# Nanobody substitutions against a Rhodobacterales response regulator receiver domain

A methionine on a surface helix sits at the centre of this site, with acidic residues on one side and small or nonpolar ones on the other. The target is a response regulator receiver domain-containing protein from Rhodobacterales, and the binder is a nanobody (VHH). All structures and effects on binding described here come from a structure prediction model, not from experiments.

Target sequence: MIRLLHVEDDLDILEITLMALGISGEFEIKQCSSPEDALREVEQFGPDVLLLDLMMPGMSGDILLGKLRTIPSLATTTAIFMTARAQPHEIEALISKGAKDVIVKPFDALTLGDQVKAIFERA

Starting nanobody: QVQLVEYGGGSVQAGGYLRLSCVASGSVSSIVGMGWYRQAPGKERELVASILNSGRTIYADSVKGRFTISRDNAKNTVYLQMNSLKPEDTAVYYCAALINDDTTRLYWGQGTQVTVSS

Backbone model:
């Protein structure tokens, strides 16, 4: 089981993502509807993968990742941003901020789990 | 387009049982999962149970061992058997379907009220 923390403020996207990741059956999924909840719960959950929505009220996903990286157990945890912004310079900026990859929304429910697993397992 | 119609809501005493059904129609071949969600007054909508095309099921911790989700693919119908009902289960229950065609979308039914009296 790959332990995945998903942070997303849109409740429909939370439910879509939960069902989509459930298709593969390879994930133990914890979802937080705000960056503040994620910061409170992350150490107890101990994720292998951070799946962070980029645009959230109050604190963007890239700022959240910066705060999460101050936690020693998360210093090298695989981080993936989800974004509607697909311009090459925007994606490169997110990689430079410590994400391993970016998934562009909208995503394919049948392939999301395989995509996340491939990113996580990439050497 | 997918349409979802819920049946089976109502009022019951604590410890009782109810069975909900949700019939899907329209572009049903694109459905990759169906589920039940609920929303109590003043609370956010939450997952109760879902069943995926693979047959894999997901349950909220609060309902494990009491609720069972199942489906009849020939009728495009998903069921929720709710046993050992508690007043905390009182909510509007919504059927949802995850559609994967040109885009991934979540469709919702109109909801059915479940009321559990102490």
């Amino acid at each position: 089981m790959i332990r995945l923390l998903h942070v997303e403020d849109d409740l429909d996207i939370l439910e879509i993502t939960l069902m989509a990741l459930g298709i593969s059956g390879e994930f133990e999924i914890k979802q937080c509807s705000s960056p503040e909840d994620a910061l409170r719960e992350v150490e107890q959950f101990g994720p292998d993968v951070l799946l962070l929505d980029l645009m959230m009220p109050g604190m963007s996903g890239d700022i959240l990742l910066g705060k999460l990286r101050t936690i020693p157990s998360l210093a090298t945890t695989t981080a993936i941003f989800m974004t509607a912004r697909a311009q090459p310079h925007e994606i490169e900026a997110l990689i430079s901020k410590g994400a391993k990859d970016v998934i562009v929304k909208p995503f394919d429910a049948l392939t999301l789990g395989d995509q996340v697993k491939a990113i996580f397992e990439r050497a | 387009q997918v349409q979802l119609v819920e049946y089976g809501g109502g009022s019951v005493q604590a410890g009782g049982y109810l069975r909900l059904s949700c019939v899907a129609s329209g572009s049903v071949s694109s459905i990759v999962g169906m589920g039940w969600y609920r929303q109590a007054p003043g609370k956010e909508r939450e997952l109760v149970a879902s069943i995926l095309n693979s047959g894999r099921t997901i349950y909220a911790d609060s309902v494990k061992g009491r609720f069972t989700i199942s489906r009849d693919n020939a009728k495009n119908t998903v069921y929720l058997q709710m046993n050992s009902l508690k007043p905390e289960d009182t909510a509007v229950y919504y059927c949802a379907a995850l559609i994967n065609d040109d885009t991934t979308r979540l469709y919702w039914g109109q909801g059915t009220q479940v009321t559990v009296s102490s």

Numbering is sequential along each chain and follows no antibody scheme. In the starting model, the binder's Tyr37, Leu52 and Leu98 surround target Met19. CDR2 covers the end of the helix near target Gly22, while CDR3 reaches the target loop from Phe107 to Leu110. Each step makes one substitution in the incumbent, the best design so far.

## Step 1: L98I

Binder Leu98, in CDR3, rests against target Ile16 and Met19. Changing it to isoleucine is predicted to weaken binding, and the variant has no reliable pose. The side chains are equal in size, so shape is the likely issue: branching next to the backbone may fit this helix less well.

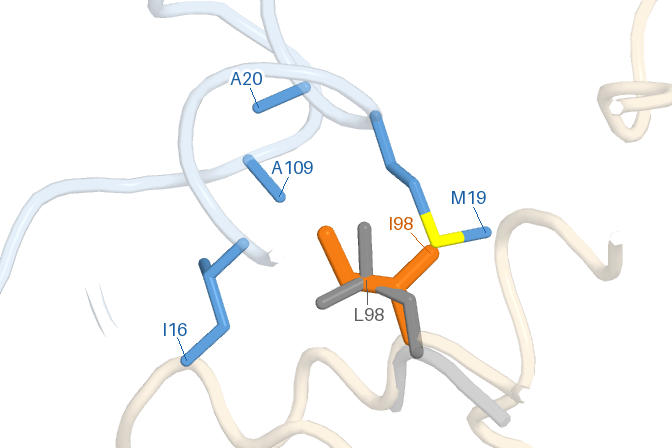
L98I beside target Ile16, Met19, Ala20 and Ala109, with the old side chain in gray, the new one in orange and target residues in blue. Here and below, any dashes link polar atoms that lie close in one sampled model; the text counts only contacts that most of the models share.

## Step 2: I58S

Serine replaces Ile58, a CDR2 residue that only grazes target Leu18 and Gly22. The variant scores below the incumbent and cannot be placed with confidence. Such light contacts explain little, though isoleucine may supply useful nonpolar cover at the rim.

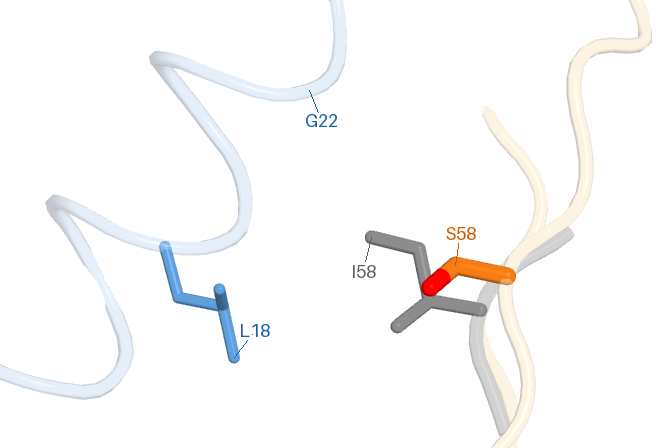
I58S with target Leu18 and Gly22.

## Step 3: R56H

Arg56 in CDR2 hydrogen-bonds to the backbone of target Gly22 and lies against Gly25. Histidine here brings a predicted loss, with the binding geometry left uncertain. Helix ends expose backbone carbonyls, and a shorter, mostly neutral side chain probably serves them less well than arginine.

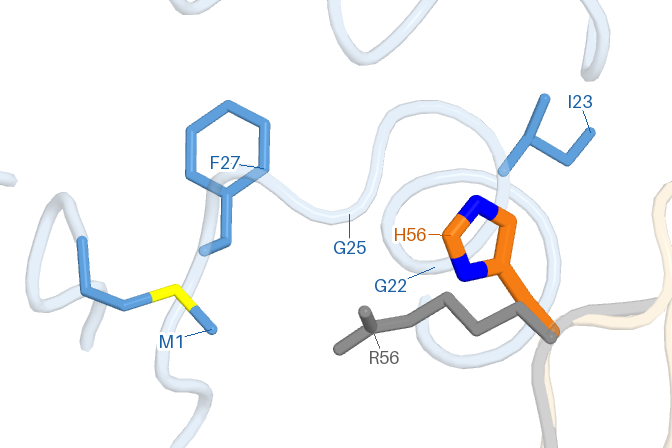
R56H laid onto the incumbent's pose, near target Gly22, Ile23 and Gly25.

## Step 4: R56G

Glycine removes the same arginine side chain that reaches target Gly22 and Gly25. Predicted affinity decreases, and no dependable pose emerges. Lost reach could account for this result as it could for histidine, and glycine may also loosen CDR2.

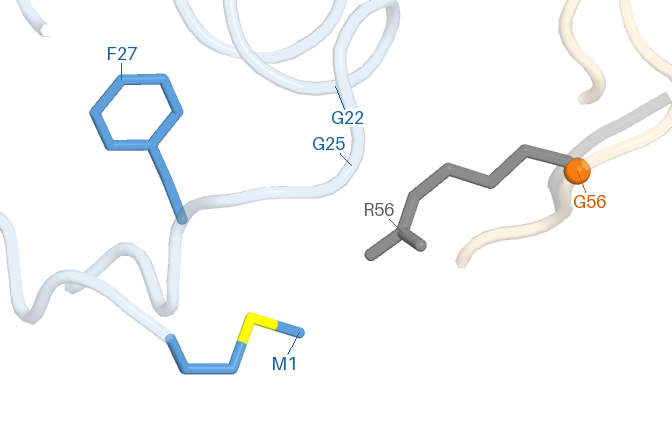
R56G superimposed on the incumbent's pose, with target Met1, Gly22, Gly25 and Phe27.

## Step 5: T104W

Thr104 in CDR3 hydrogen-bonds to the backbone of target Phe107 and Ala109, and also sits against Ala109. Tryptophan in its place is predicted to be very harmful. The model settles on no clear complex, but a bulky indole is unlikely to fit where a small hydroxyl approaches the backbone so closely.

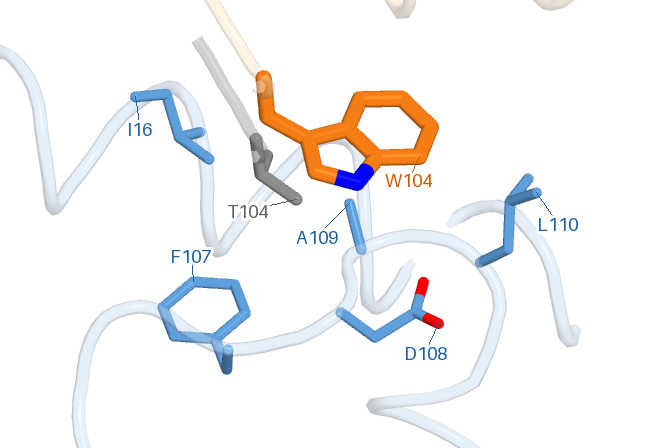
T104W with target Ile16 and the loop from Phe107 to Leu110.

## Step 6: T104S

Serine keeps the hydroxyl of binder Thr104, beside target Phe107 and Ala109, and drops its methyl group. This scores below the incumbent, though less severely than tryptophan. The new contacts are uncertain. The methyl may help by touching Ala109 or by orienting the hydroxyl.

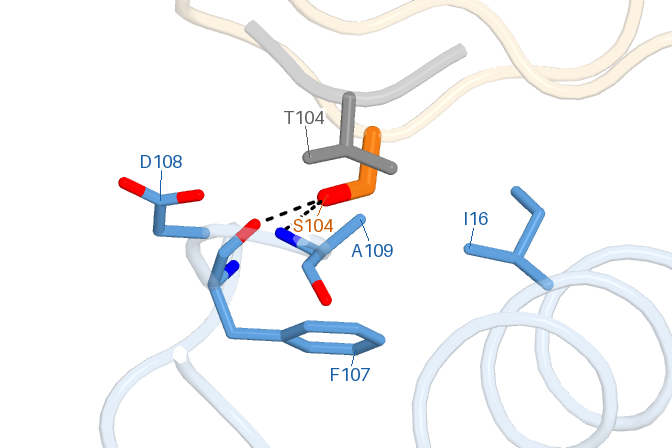
T104S near target Ile16, Phe107, Asp108 and Ala109.

## Step 7: G35R

Gly35 in CDR1 makes only glancing contact with target Met19. Introducing arginine produces a large predicted loss and no trustworthy pose. Glycine plausibly leaves room for the methionine, and a long, charged side chain would crowd that nonpolar space.

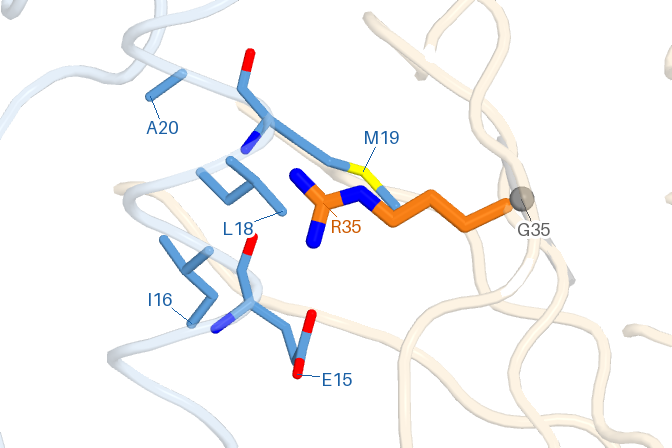
G35R laid onto the incumbent's pose, with target Met19 and its helix neighbours.

## Step 8: L98H

Histidine takes the place of binder Leu98 against target Ile16 and Met19. Predicted affinity decreases sharply, and the nanobody's placement is unresolved. Together with L98I, this suggests that the position is sensitive to shape and that a polar ring suits these hydrophobic partners even less.

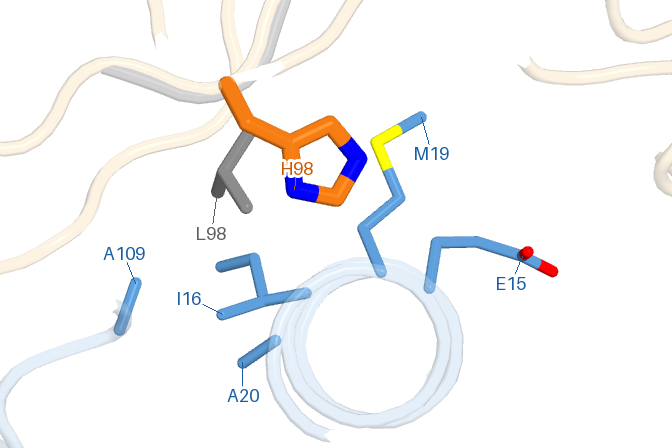
L98H overlaid on the incumbent's pose, near target Ile16, Met19 and Ala109.

## Step 9: G33Y

Gly33 in CDR1 has no consistent contact with the target. A tyrosine there is predicted to be harmful, and the resulting pose is unreliable. The contacts do not explain this, although the loop may need glycine's small size or backbone freedom.

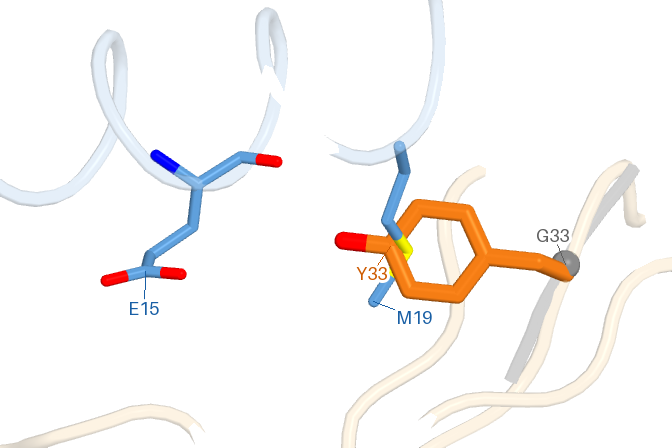
G33Y placed on the incumbent's pose, with target Glu15 and Met19.

## Step 10: N100Q

Asn100 in CDR3 hydrogen-bonds to target Asp108 and the Ala109 backbone, and touches Ala109 and Leu110. Lengthening it to glutamine is predicted to be harmless but brings no clear gain, so the starting design remains the incumbent.

Gln100 keeps the backbone bond and the Leu110 contact, but now simply leans on Asp108. Binder Trp108 also picks up target Glu15. The hydrogen bond to Asp108 therefore looks dispensable.

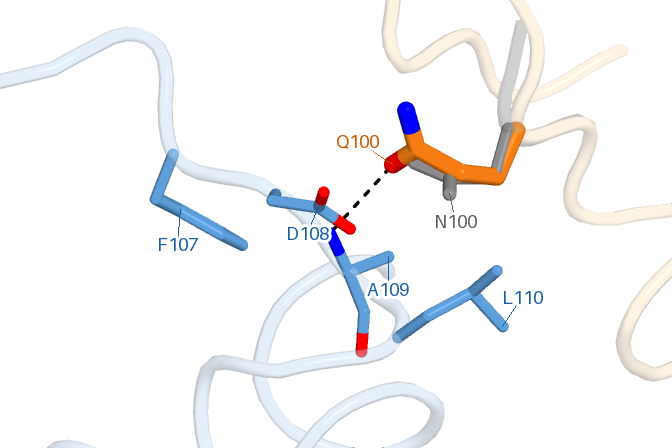
N100Q beside target Phe107, Asp108, Ala109 and Leu110.

## Step 11: L52Y

Leu52 in CDR2 lies across target Met19, Gly22 and Ile23. Replacing it with tyrosine is predicted to strengthen binding greatly, and the variant becomes the incumbent.

Tyr52 covers the same residues and adds a hydrogen bond to the Met19 backbone. Gly22, having no side chain, probably lets the ring come close enough to anchor there. Elsewhere, binder Ile58 gains contact with target Gly22 and binder Trp108 with target Glu15, while binder Tyr37 moves its hydrogen bond from the side chain of Glu15 to its backbone. The predicted gain survives the loss of a salt bridge between binder Arg45 and target Asp12, and of binder Leu98's contact with target Ile16.

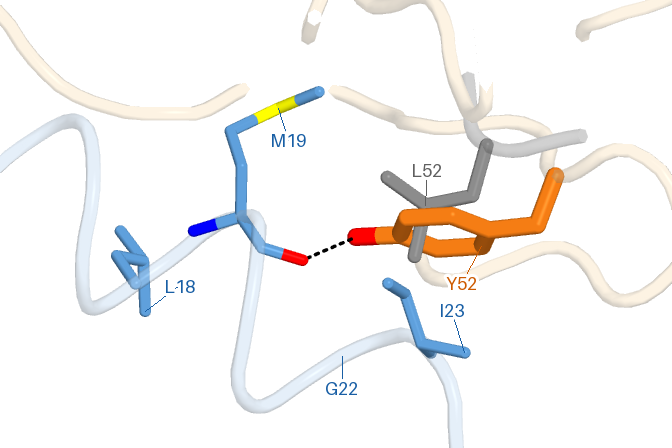
L52Y with target Leu18, Met19, Gly22 and Ile23.

## Step 12: R56L

With L52Y carried forward, binder Arg56 lies along target Ser24 and Gly25. Leucine at this position scores below the incumbent. The nanobody adopts a different pose, in which Leu56 meets target Met19. As with histidine and glycine, the likely deficit is arginine's long, polar reach past the end of the helix.

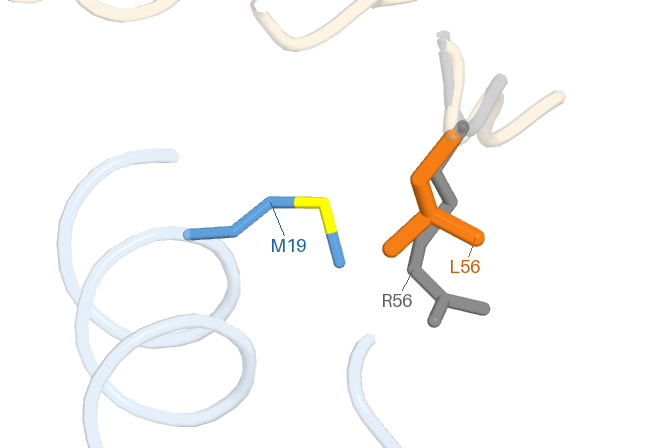
R56L and target Met19, with the incumbent laid onto the new pose.

## Step 13: N100P

Proline replaces binder Asn100, which still hydrogen-bonds to target Asp108 and the Ala109 backbone and touches Ala109 and Leu110. The result is a large predicted gain, and the incumbent now carries L52Y/N100P.

Pro100 keeps only the contact with Leu110, and CDR3 changes its grip. Binder Thr104 lets go of the target loop, while Thr103 settles against target Phe107 and bonds to its backbone. Binder Leu98 regains target Ile16. Proline's ring may hold CDR3 in a favorable shape, a constraint that neither asparagine nor glutamine imposes.

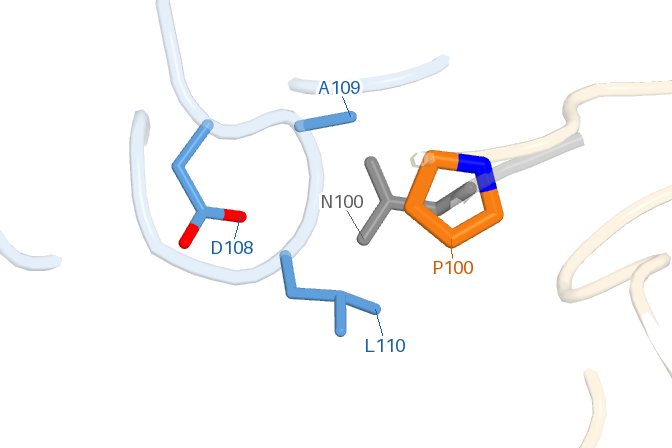
N100P next to target Asp108, Ala109 and Leu110.

## Step 14: V32L

Val32 in CDR1 touches target Leu110. With leucine here, predicted affinity is essentially unchanged, and the incumbent keeps valine. Leu32 extends to target Ile23 and Ala109 as well, and binder Leu98 gains Ala109, but binder Pro100 loses Leu110. The larger side chain seems to redistribute the packing without improving it.

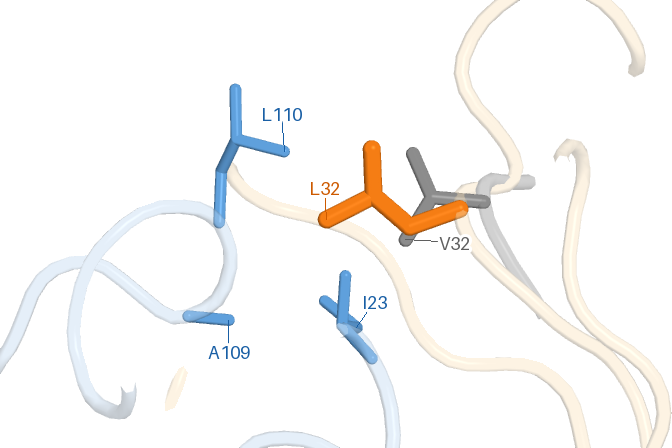
V32L among target Ile23, Ala109 and Leu110.

## Step 15: S50Q

Ser50 in CDR2 just brushes target Met19. Exchanging it for glutamine is predicted to weaken binding substantially.

Gln50 presses against Met19, while binder Tyr37 loses that residue and binder Ile58 loses target Gly22. Binder Arg56 trades its bond to the target backbone at Ser24 for one at Gly22, and binder Thr104 gains target Pro106. As is suspected at position 35, a longer polar side chain probably intrudes on the space around the methionine.

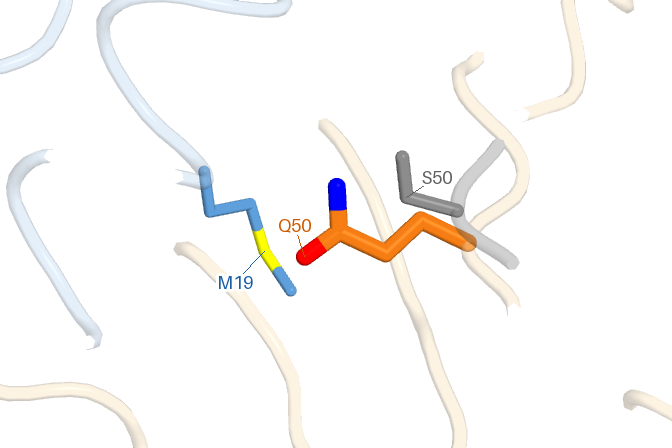
S50Q with target Met19.

## Step 16: R105N

Arg105 in CDR3 rests against target Asp12. Shortening it to asparagine gives a predicted loss.

Asn105 only skims target Ile16. Binder Leu98 loses Ile16, and binder Thr103 loses both its bond and its packing with target Phe107. New contacts from binder Glu44 to target Leu11 and from binder Ser50 to target Met19 do not compensate. Arginine may help position CDR3, and its charge suits this acidic stretch, although it forms no modelled salt bridge.

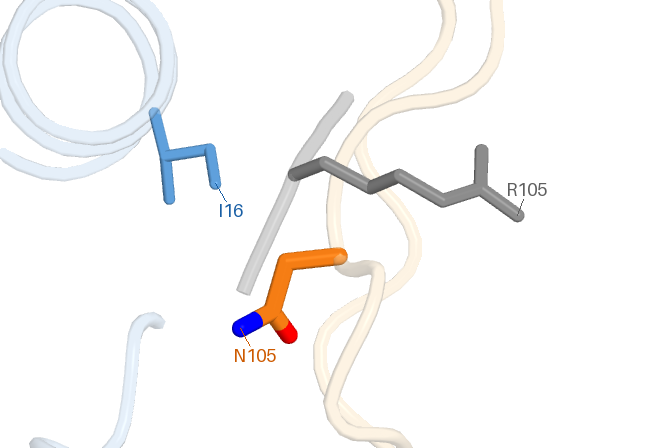
R105N and target Ile16, with the incumbent superimposed on the new pose.

## Step 17: Y52F

Phenylalanine removes only the hydroxyl of binder Tyr52, which bonds to the backbone of target Met19 while its ring covers Met19, Gly22 and Ile23. The variant scores far below the incumbent.

Phe52 retains the packing but lacks the hydrogen bond. Binder Tyr37 also loses target Met19, binder Ile58 loses target Gly22, and binder Arg56 loses its bond to target Ser24. This isolates the hydroxyl and suggests that it, more than the ring alone, underlies the predicted advantage over leucine.

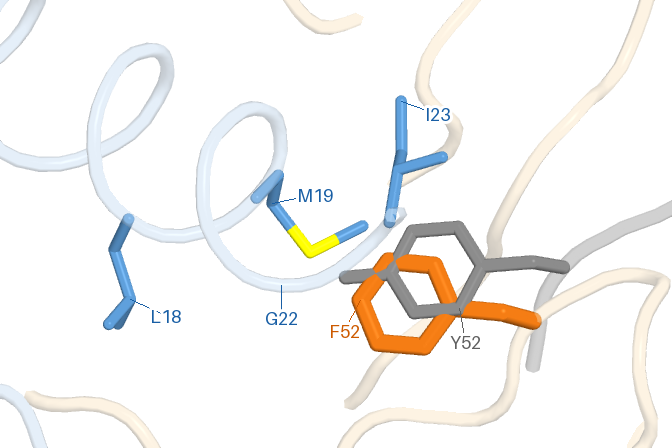
Y52F beside target Leu18, Met19, Gly22 and Ile23.

## The L52Y/N100P design

The best design overall is L52Y/N100P. It scores far above the starting nanobody, and its interface is predicted with confidence.

Final sequence: QVQLVEYGGGSVQAGGYLRLSCVASGSVSSIVGMGWYRQAPGKERELVASIYNSGRTIYADSVKGRFTISRDNAKNTVYLQMNSLKPEDTAVYYCAALIPDDTTRLYWGQGTQVTVSS

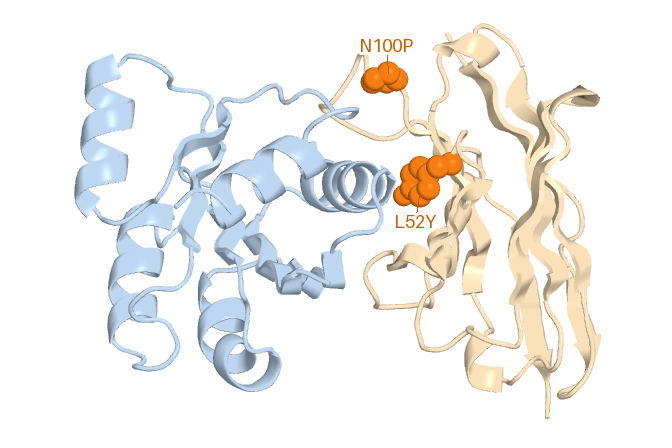
The whole complex, with the target in pale blue, the binder in pale orange and the side chains of L52Y/N100P as orange spheres.

## What this target wants from a binder

The predictions favor a largely hydrophobic enclosure for target Met19, built from binder Tyr37, Tyr52, Leu98 and Leu106. The clearest preference is for tyrosine at 52, whose ring covers the helix and whose hydroxyl bonds to its backbone. Leucine is preferred at 98, and the small residues at 33, 35 and 50 are best kept.

At the target loop from Phe107 to Leu110, the models favor proline at binder position 100, accept valine or leucine at 32, and use a threonine to bond to the backbone. That threonine is Thr104 at the start and Thr103 once proline is present, so the earlier preferences at 104 may not carry over.

At the edges, they favor binder Arg56 by the end of the helix, Arg105 by target Asp12 and nonpolar Ile58 over target Gly22. The binder's framework also contributes, with Arg45 and Trp108 at target Glu15 and Leu47 at target Leu18. Like Tyr37, Thr103 and Leu106, these framework residues are untested by substitution.

The predictions argue against crowding Met19 with long polar side chains, putting a polar ring at 98, shortening Arg56 or Arg105, and removing the Tyr52 hydroxyl. Extra contacts alone do not ensure a predicted gain, and hydrogen bonds differ in worth: those of Asn100 can be given up, while that of Tyr52 appears central.